The binder covers a largely helical surface of a YpoC-like domain-containing protein from Bacillaceae, where aromatic and aliphatic side chains lie among charged and polar ones. It is a 69-residue minibinder that rests two helices against this surface.

Target sequence: MAKRSEEISRLLEEWENIKNHLNQLFQERDTKNASKWMEKGIGLFEQFLLWTNEGALTPNDSIPNHQLTYKPVNIDERLAFIKARPALYHSYRQLSELMVEQEKLFAKKNIVKKNV

Starting binder sequence: SSEYYRRLFKRLWKIFPGLVTIQEGFDALKKKASGDGKKAKEYQEIIDELFKLIEIVFQLQFAVADAYN

Folding the sequences together gives this model.
Amino acid sequence: MAKRSEEISRLLEEWENIKNHLNQLFQERDTKNASKWMEKGIGLFEQFLLWTNEGALTPNDSIPNHQLTYKPVNIDERLAFIKARPALYHSYRQLSELMVEQEKLFAKKNIVKKNV
Amino acid sequence: SSEYYRRLFKRLWKIFPGLVTIQEGFDALKKKASGDGKKAKEYQEIIDELFKLIEIVFQLQFAVADAYN
């Protein structure tokens, strides 16, 4: 809970660092390096997804995206597109939006717990 | 209802990959025309217009996602 919030804060700081690199790499049309940094960003989002849902998961240790409570709309299709085309600017735009949506979902989760 | 916004997002999502696929086709045509600067520029202008359309679709998708979430 408090420990997880610190980890998410550090995750979001790393995401800002990744965005700075990706902005530069896409501006330079360096798609090979953009793809590598996109892989890092995808990993951060997936970690954020899991951490937001810690304690709200369905039974079993396996966690398919459709069983997560706090997830962006259409997440399976959006992630499939991003993973298929990690070097595309449009994939970076989509990943950036997923991060924003997940941040809002994390904030919403914390409000619900405080009101209980 | 939140189900309405979920369905709307899915419909908008069907448009987005199609536009990207068309843009990828013009990128390939531009590369094949690399020795013809005029033709390559013409393809780039189409690519730029497709980029603008994709940005409009993104803005709609993200507004619907915000309403759903």

Every statement about binding here comes from a prediction, and structures and outcomes alike are computed rather than measured. Each candidate makes one substitution in the binder and is compared with the baseline, the best design so far, which is initially the starting sequence.

## Candidate 1: Asp66→Gly

Asp66, on the binder's second helix, forms a salt bridge with target Lys104. Does Asp66→Gly improve or worsen predicted binding?

Result: It worsens it greatly. The variant cannot be placed on the target with confidence, so its contacts are unknown. Glycine removes the charge and tends to destabilize helices, and either effect could contribute.

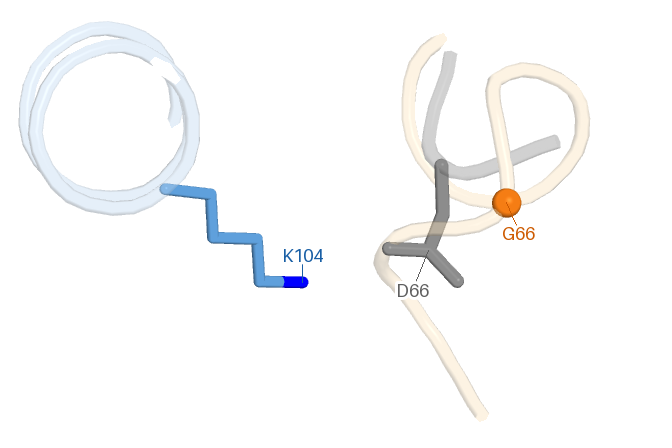
Asp66→Gly is laid onto the baseline pose near target Lys104, with the old side chain gray, the new residue orange and the target blue. Here and below, any dashes link polar atoms that lie close in one sampled model; the text goes by what most predictions agree on, which may be fewer bonds.

## Candidate 2: Val20→Glu

Val20, on the binder's first helix, rests against target Phe81 and His90. Would Val20→Glu make a stronger or a weaker binder?

Result: Much weaker, the prediction suggests, and no reliable bound arrangement emerges. A likely reason is the cost of stripping water from a carboxylate to seat it against aromatic rings.

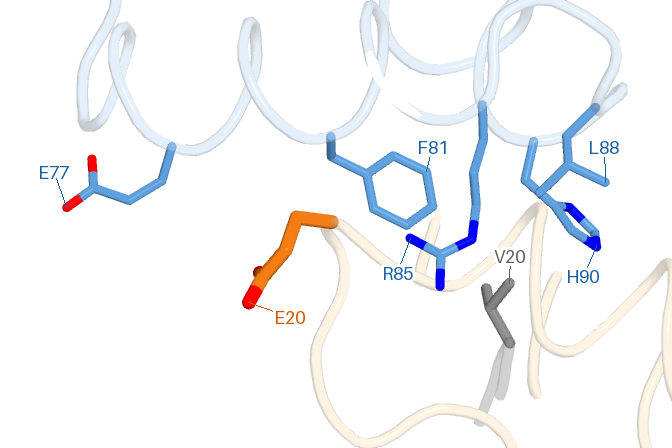
Val20→Glu is laid onto the baseline pose among target Glu77, Phe81, Arg85, Leu88 and His90.

## Candidate 3: Phe62→Ile

Binder Phe62, on the second helix, lies against target Glu97. For binding, is Phe62→Ile an upgrade or a downgrade?

Result: A large predicted upgrade, which becomes the baseline. Isoleucine still touches Glu97. Binder Phe16 and Phe58 gain contact with target Gln94, while target His90 loses Phe58 and gains a hydrogen bond from binder Glu55. The smaller side chain may let the helices settle more favorably.

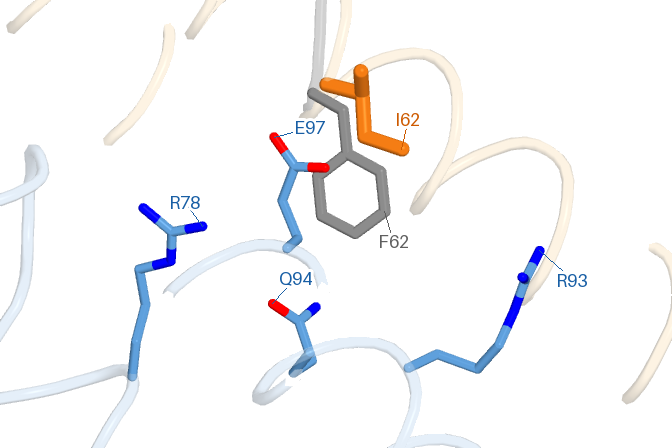
Phe62→Ile is shown with target Arg78, Arg93, Gln94 and Glu97.

## Candidate 4: Phe58→Met

On the binder's second helix, Phe58 spans target Arg93, Gln94 and Glu97. Is Phe58→Met a good idea or a bad one for binding?

Result: Neither, really. Predicted binding holds steady, and the baseline stays. Methionine keeps Arg93 and Gln94 but gives up Glu97, and binder Asp66 no longer sits near that like-charged glutamate. A flexible nonpolar chain seems an adequate stand-in for the ring.

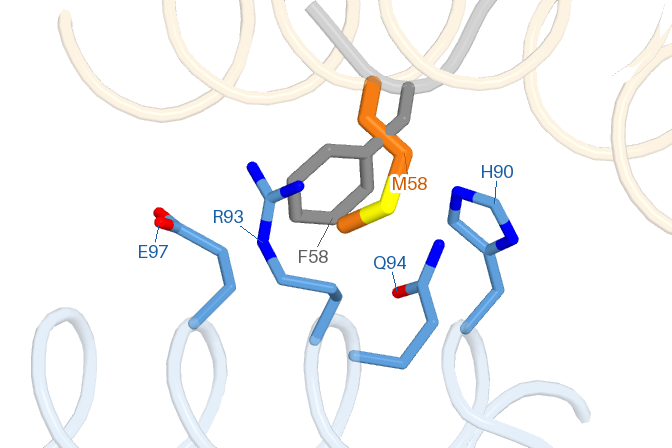
Phe58→Met is shown with target His90, Arg93, Gln94 and Glu97.

## Candidate 5: Arg6→Trp

Arg6, early in the binder's first helix, leans on Val73 in a target loop. What is the net effect of Arg6→Trp on binding?

Result: A large net loss in predicted binding. There is no dependable model of the complex, so contacts cannot explain it. The broad, rigid indole may be hard to accommodate where arginine can bend.

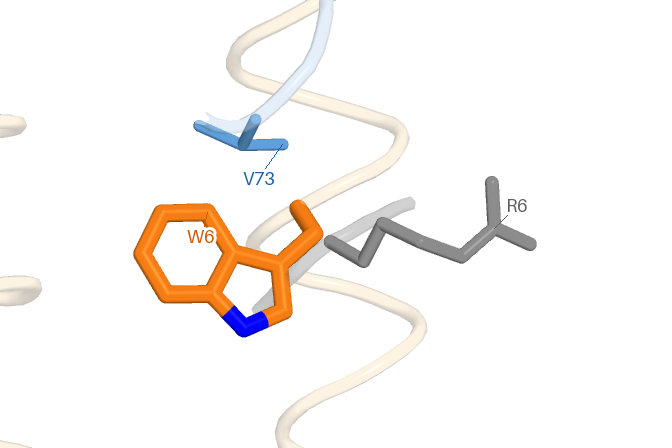
Arg6→Trp is laid onto the baseline pose beside target Val73.

## Candidate 6: Phe58→Leu

The baseline still has Phe58 against target Arg93, Gln94 and Glu97. Does Phe58→Leu improve or worsen binding?

Result: Neither; the prediction looks neutral, and phenylalanine stays. Leucine touches only Arg93. Binder Lys10 trades its hydrogen bond to target Asn74 for contact with Val73, binder Phe16 leaves target Gln94, and binder Ala65 meets target Glu101. These shifts may offset one another, and again the ring appears dispensable.

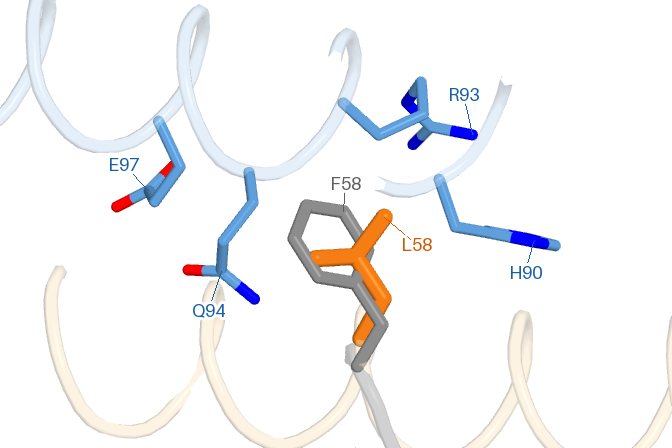
Phe58→Leu is shown with target His90, Arg93, Gln94 and Glu97.

## Candidate 7: Phe16→Met

Phe16, on the binder's first helix, sits against target Phe81, His90 and Gln94. Would Phe16→Met make a stronger or a weaker binder?

Result: Neither; it is predicted to be equivalent and is not kept. Methionine holds Phe81 and His90 but misses Gln94. Among other shifts, target His90 gains binder Phe58 and loses binder Phe51 and Glu55. Methionine probably preserves enough nonpolar contact with the target's rings.

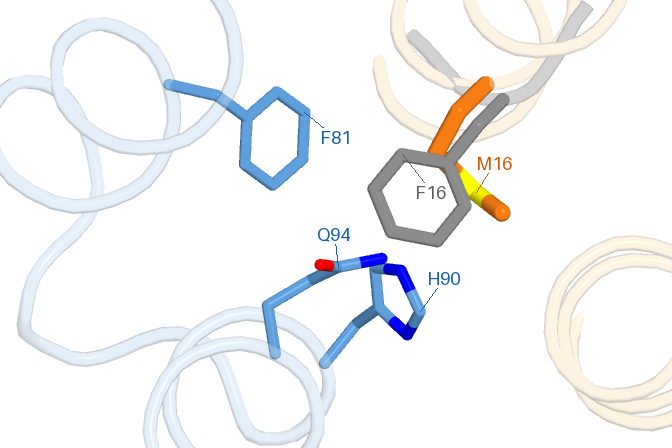
Phe16→Met is shown with target Phe81, His90 and Gln94.

## Candidate 8: Glu55→Thr

Glu55, on the binder's second helix, makes a hydrogen bond with target His90 and a salt bridge with target Arg93. Is Glu55→Thr an upgrade or a downgrade?

Result: Neither; it is a sideways move in predicted binding, so glutamate remains. Threonine touches Arg93 and hydrogen-bonds to it. Target His90 gains a hydrogen bond from binder Gln23 but loses binder Phe16, and binder Val20 leaves target Arg85 and Leu88. The new polar contacts may compensate for the salt bridge.

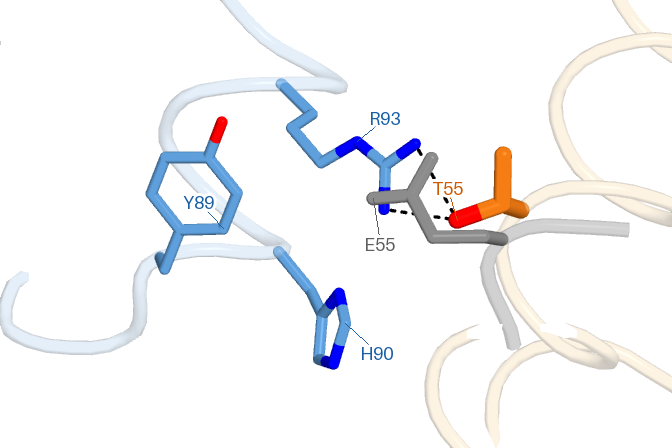
Glu55→Thr is shown with target Tyr89, His90 and Arg93.

## Candidate 9: Gln61→Tyr

Binder Gln61 reaches from the second helix to hydrogen-bond with target Gln94. Is Gln61→Tyr a good idea or a bad one?

Result: A bad idea by this prediction, as binding drops sharply. Tyrosine loses the hydrogen bond and lies against target Arg78. Binder Phe16 also parts from target Gln94, and binder Phe58 from target Glu97. The bulky ring probably disturbs nearby packing as well as removing a polar partner.

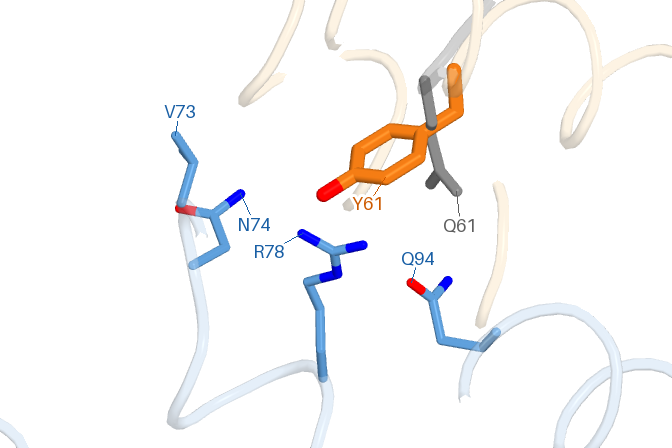
Gln61→Tyr is shown with target Val73, Asn74, Arg78 and Gln94.

## Candidate 10: Phe16→Trp

In the baseline, binder Phe16 contacts target Phe81, His90 and Gln94. What is the net effect of Phe16→Trp?

Result: A net gain in predicted binding, and the substitution joins Ile62 in the baseline. Tryptophan keeps the same partners. Binder Val20 shifts from target Arg85 and Leu88 to His90, which now hydrogen-bonds with binder Gln23 in place of Glu55. The larger ring plausibly covers this aromatic patch more fully.

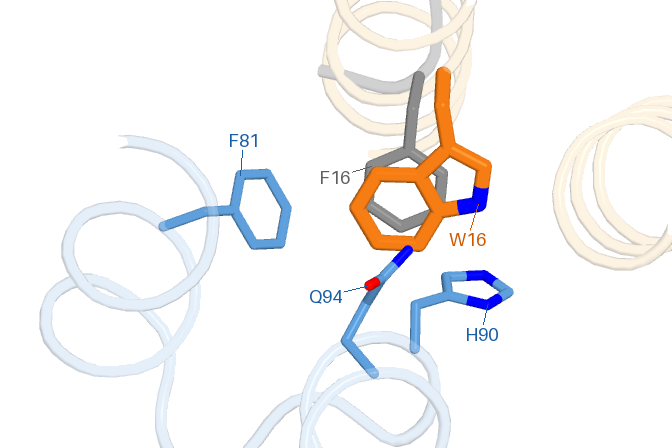
Phe16→Trp is shown with target Phe81, His90 and Gln94.

## Candidate 11: Trp16→Gln

Binder Trp16 now lies across target Phe81, His90 and Gln94. Does Trp16→Gln improve or worsen binding?

Result: It worsens predicted binding. Glutamine hydrogen-bonds to His90 but gives up the ring's packing, and binder Val20, Gln23 and Phe51 lose their contacts with that histidine. Taken with methionine and phenylalanine, this suggests that broad nonpolar coverage is worth more here than a hydrogen bond.

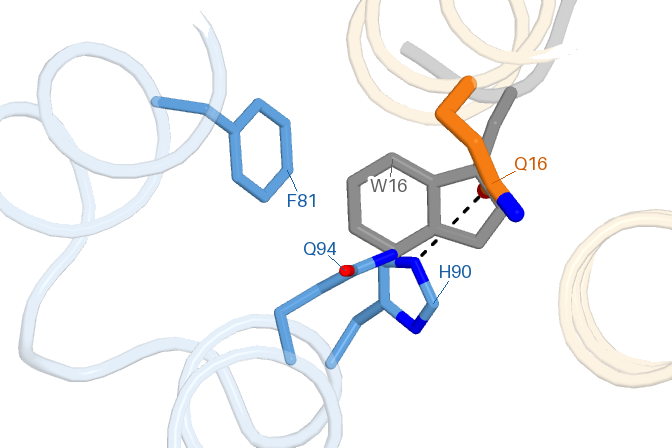
Trp16→Gln is shown with target Phe81, His90 and Gln94.

## Candidate 12: Glu45→Asp

Glu45, on the binder's second helix, has no consistent contact with the target. Would Glu45→Asp make a stronger or a weaker binder?

Result: Neither; computed binding seems equivalent, and the baseline stands. Aspartate also finds no lasting partner. Keeping the charge at a position outside the interface presumably changes little.

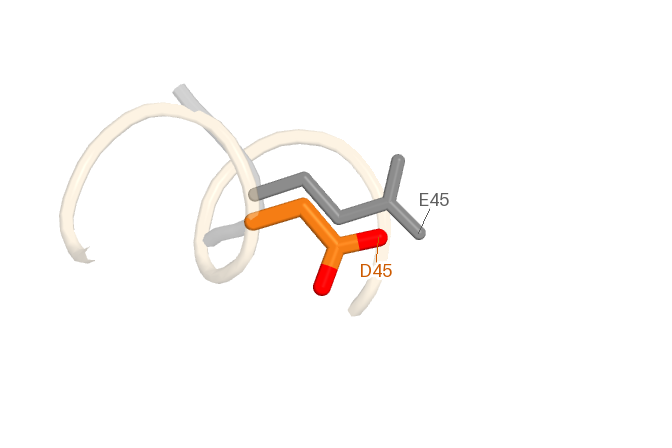
Glu45→Asp is shown with no target residue near enough to draw.

## Candidate 13: Gln23→His

Gln23, on the binder's first helix, hydrogen-bonds to target His90. Is Gln23→His an upgrade or a downgrade?

Result: Neither; it is a predicted sideways move and is not carried forward. Histidine preserves the hydrogen bond, which probably explains the tolerance. Nearby, binder Thr21 gains a hydrogen bond to target Arg85, and binder Glu24 moves its packing from Arg85 to target Leu88.

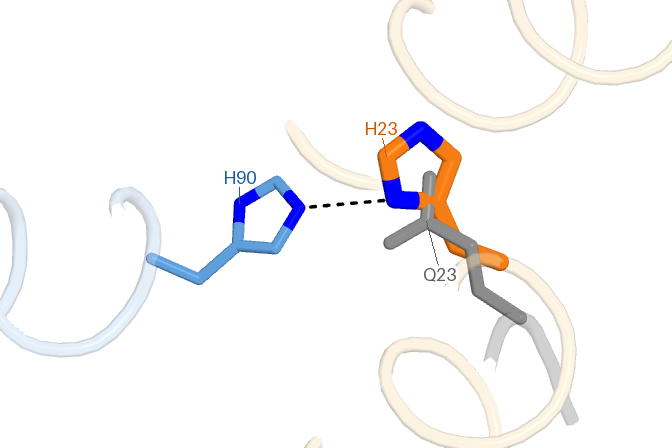
Gln23→His is shown with target His90.

## Candidate 14: Ile62→Tyr

Binder Ile62 rests on target Glu97. Is Ile62→Tyr a good idea or a bad one for binding?

Result: A bad idea in the model, where binding drops. Tyrosine still touches Glu97 and adds a hydrogen bond to it involving the backbone, while binder Ala65 meets target Glu101. These gains do not explain the decline. Since phenylalanine also trails isoleucine, an aromatic ring may fit this position poorly.

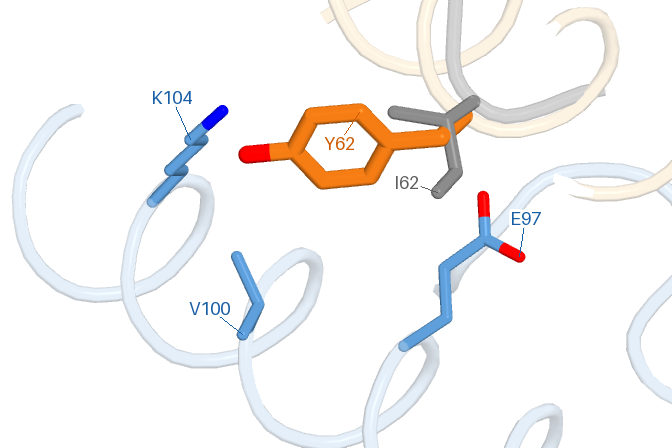
Ile62→Tyr is shown with target Glu97, Val100 and Lys104.

## Candidate 15: Glu24→Trp

Glu24, on the binder's first helix, lies against Arg85 in a target loop and forms a salt bridge with it. What is the net effect of Glu24→Trp?

Result: No net effect is predicted, so glutamate stays. Tryptophan lies against target Arg85 and Leu88. The added nonpolar contact may roughly repay the loss of the charge pair.

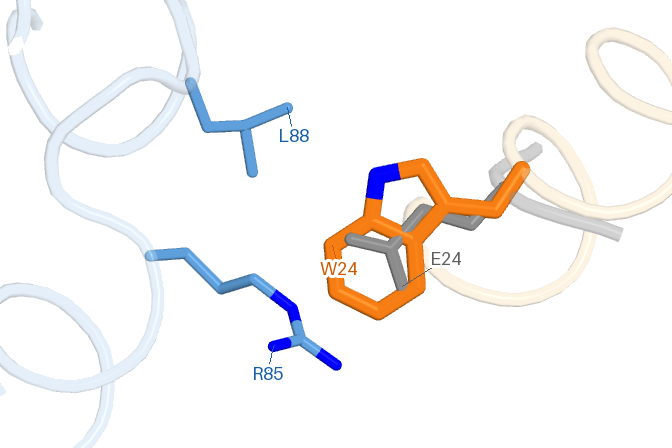
Glu24→Trp is shown with target Arg85 and Leu88.

## Candidate 16: Arg6→Leu

Binder Arg6 still leans on target Val73. Does Arg6→Leu improve or worsen binding?

Result: Neither; it looks neutral in the prediction, and arginine is retained. Leucine only grazes Val73, so neither close contact nor positive charge seems essential. That points to tryptophan's size or shape as the trouble in the earlier candidate, although the baseline differs.

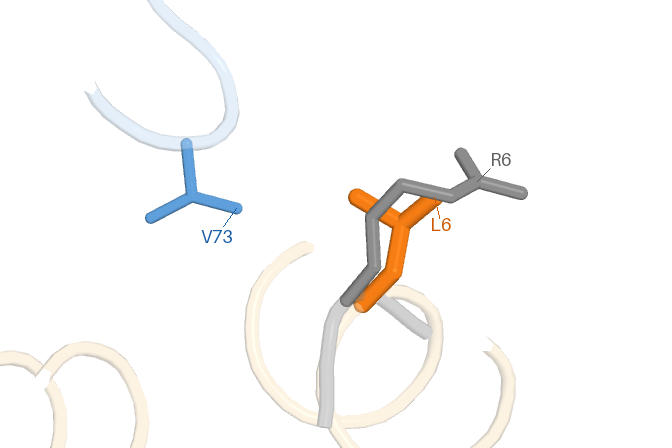
Arg6→Leu is shown with target Val73.

## Candidate 17: Phe51→Asn

Phe51, on the binder's second helix, meets the rings of target Tyr89 and His90. Would Phe51→Asn make a stronger or a weaker binder?

Result: Neither; modelled binding is about equal, and the baseline is unchanged. Asparagine leaves Tyr89 and makes only faint contact with His90. The aromatic packing at this position apparently contributes little.

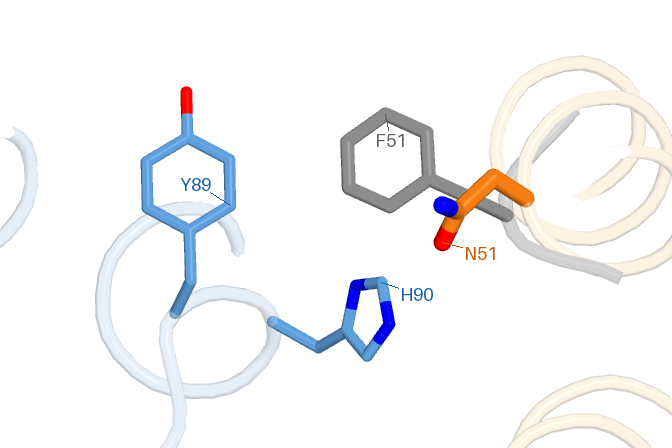
Phe51→Asn is shown with target Tyr89 and His90.

## Candidate 18: Phe51→Gln

Glutamine offers a longer amide side chain where binder Phe51 touches target Tyr89 and His90. Is Phe51→Gln an upgrade or a downgrade?

Result: Neither; predicted binding moves sideways, and phenylalanine stays. Despite its extra reach, glutamine merely brushes His90. The two amides together suggest that a visible contact need not be an important one.

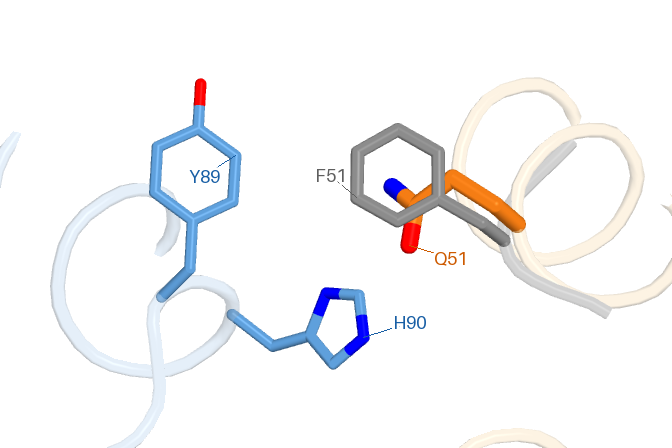
Phe51→Gln is shown with target Tyr89 and His90.

## Candidate 19: Pro17→Val

Pro17 sits within the binder's first helix and touches target Phe81. Is Pro17→Val a good idea or a bad one?

Result: A good idea, as predicted affinity rises, and this becomes the baseline. Valine touches the same Phe81, so the contacts alone do not explain the gain. It restores the backbone amide hydrogen that proline lacks, which may steady the helix while keeping a small nonpolar group against the ring.

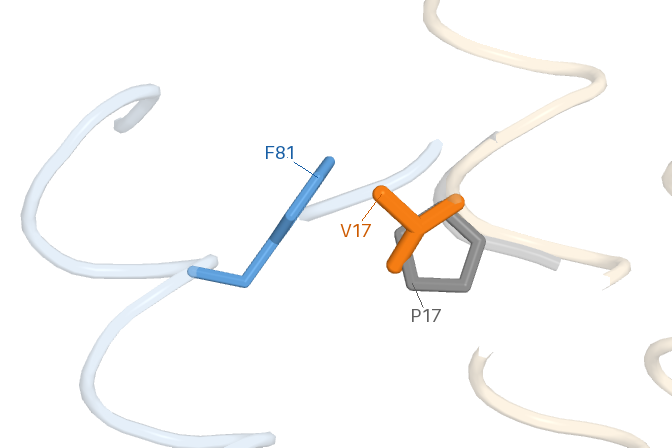
Pro17→Val is shown with target Phe81.

## The best design

The best design overall is Phe16→Trp/Pro17→Val/Phe62→Ile. It is predicted to bind far better than the start, and its interface is modelled with confidence.

Final binder sequence: SSEYYRRLFKRLWKIWVGLVTIQEGFDALKKKASGDGKKAKEYQEIIDELFKLIEIVFQLQIAVADAYN

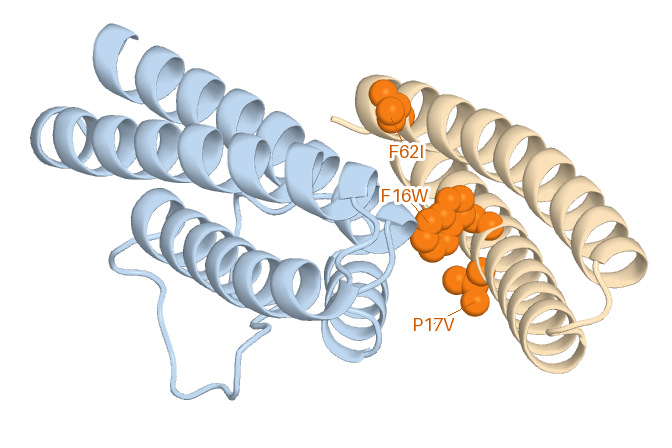
The whole final complex is shown with the target pale blue, the binder pale orange and the side chains that differ from the start as orange spheres.

## What this target wants

The predictions favor nonpolar coverage of target Phe81 and His90 by the binder's first helix, with a large aromatic tryptophan at 16 and compact valines at 17 and 20. Binder Phe9 and Trp13 extend this face toward target Val73 and Arg78, though no candidate tests them. On the binder's second helix, the favored choices are aliphatic Ile62 against target Glu97, polar Gln61 hydrogen-bonded to target Gln94, and acidic Asp66 paired with target Lys104.

Other binder positions are more forgiving, at least when changed singly. Predicted binding holds with leucine at 6, histidine at 23, tryptophan at 24, aspartate at 45, either amide at 51, threonine at 55, and methionine or leucine at 58.

The predictions argue most strongly against tryptophan at 6, glutamate at 20, tyrosine at 61 and glycine at 66, and they also disfavor glutamine at 16 and either phenylalanine or tyrosine at 62. Of the positions tested, only 16 rewards a larger aromatic side chain, where it lies against the target's own rings.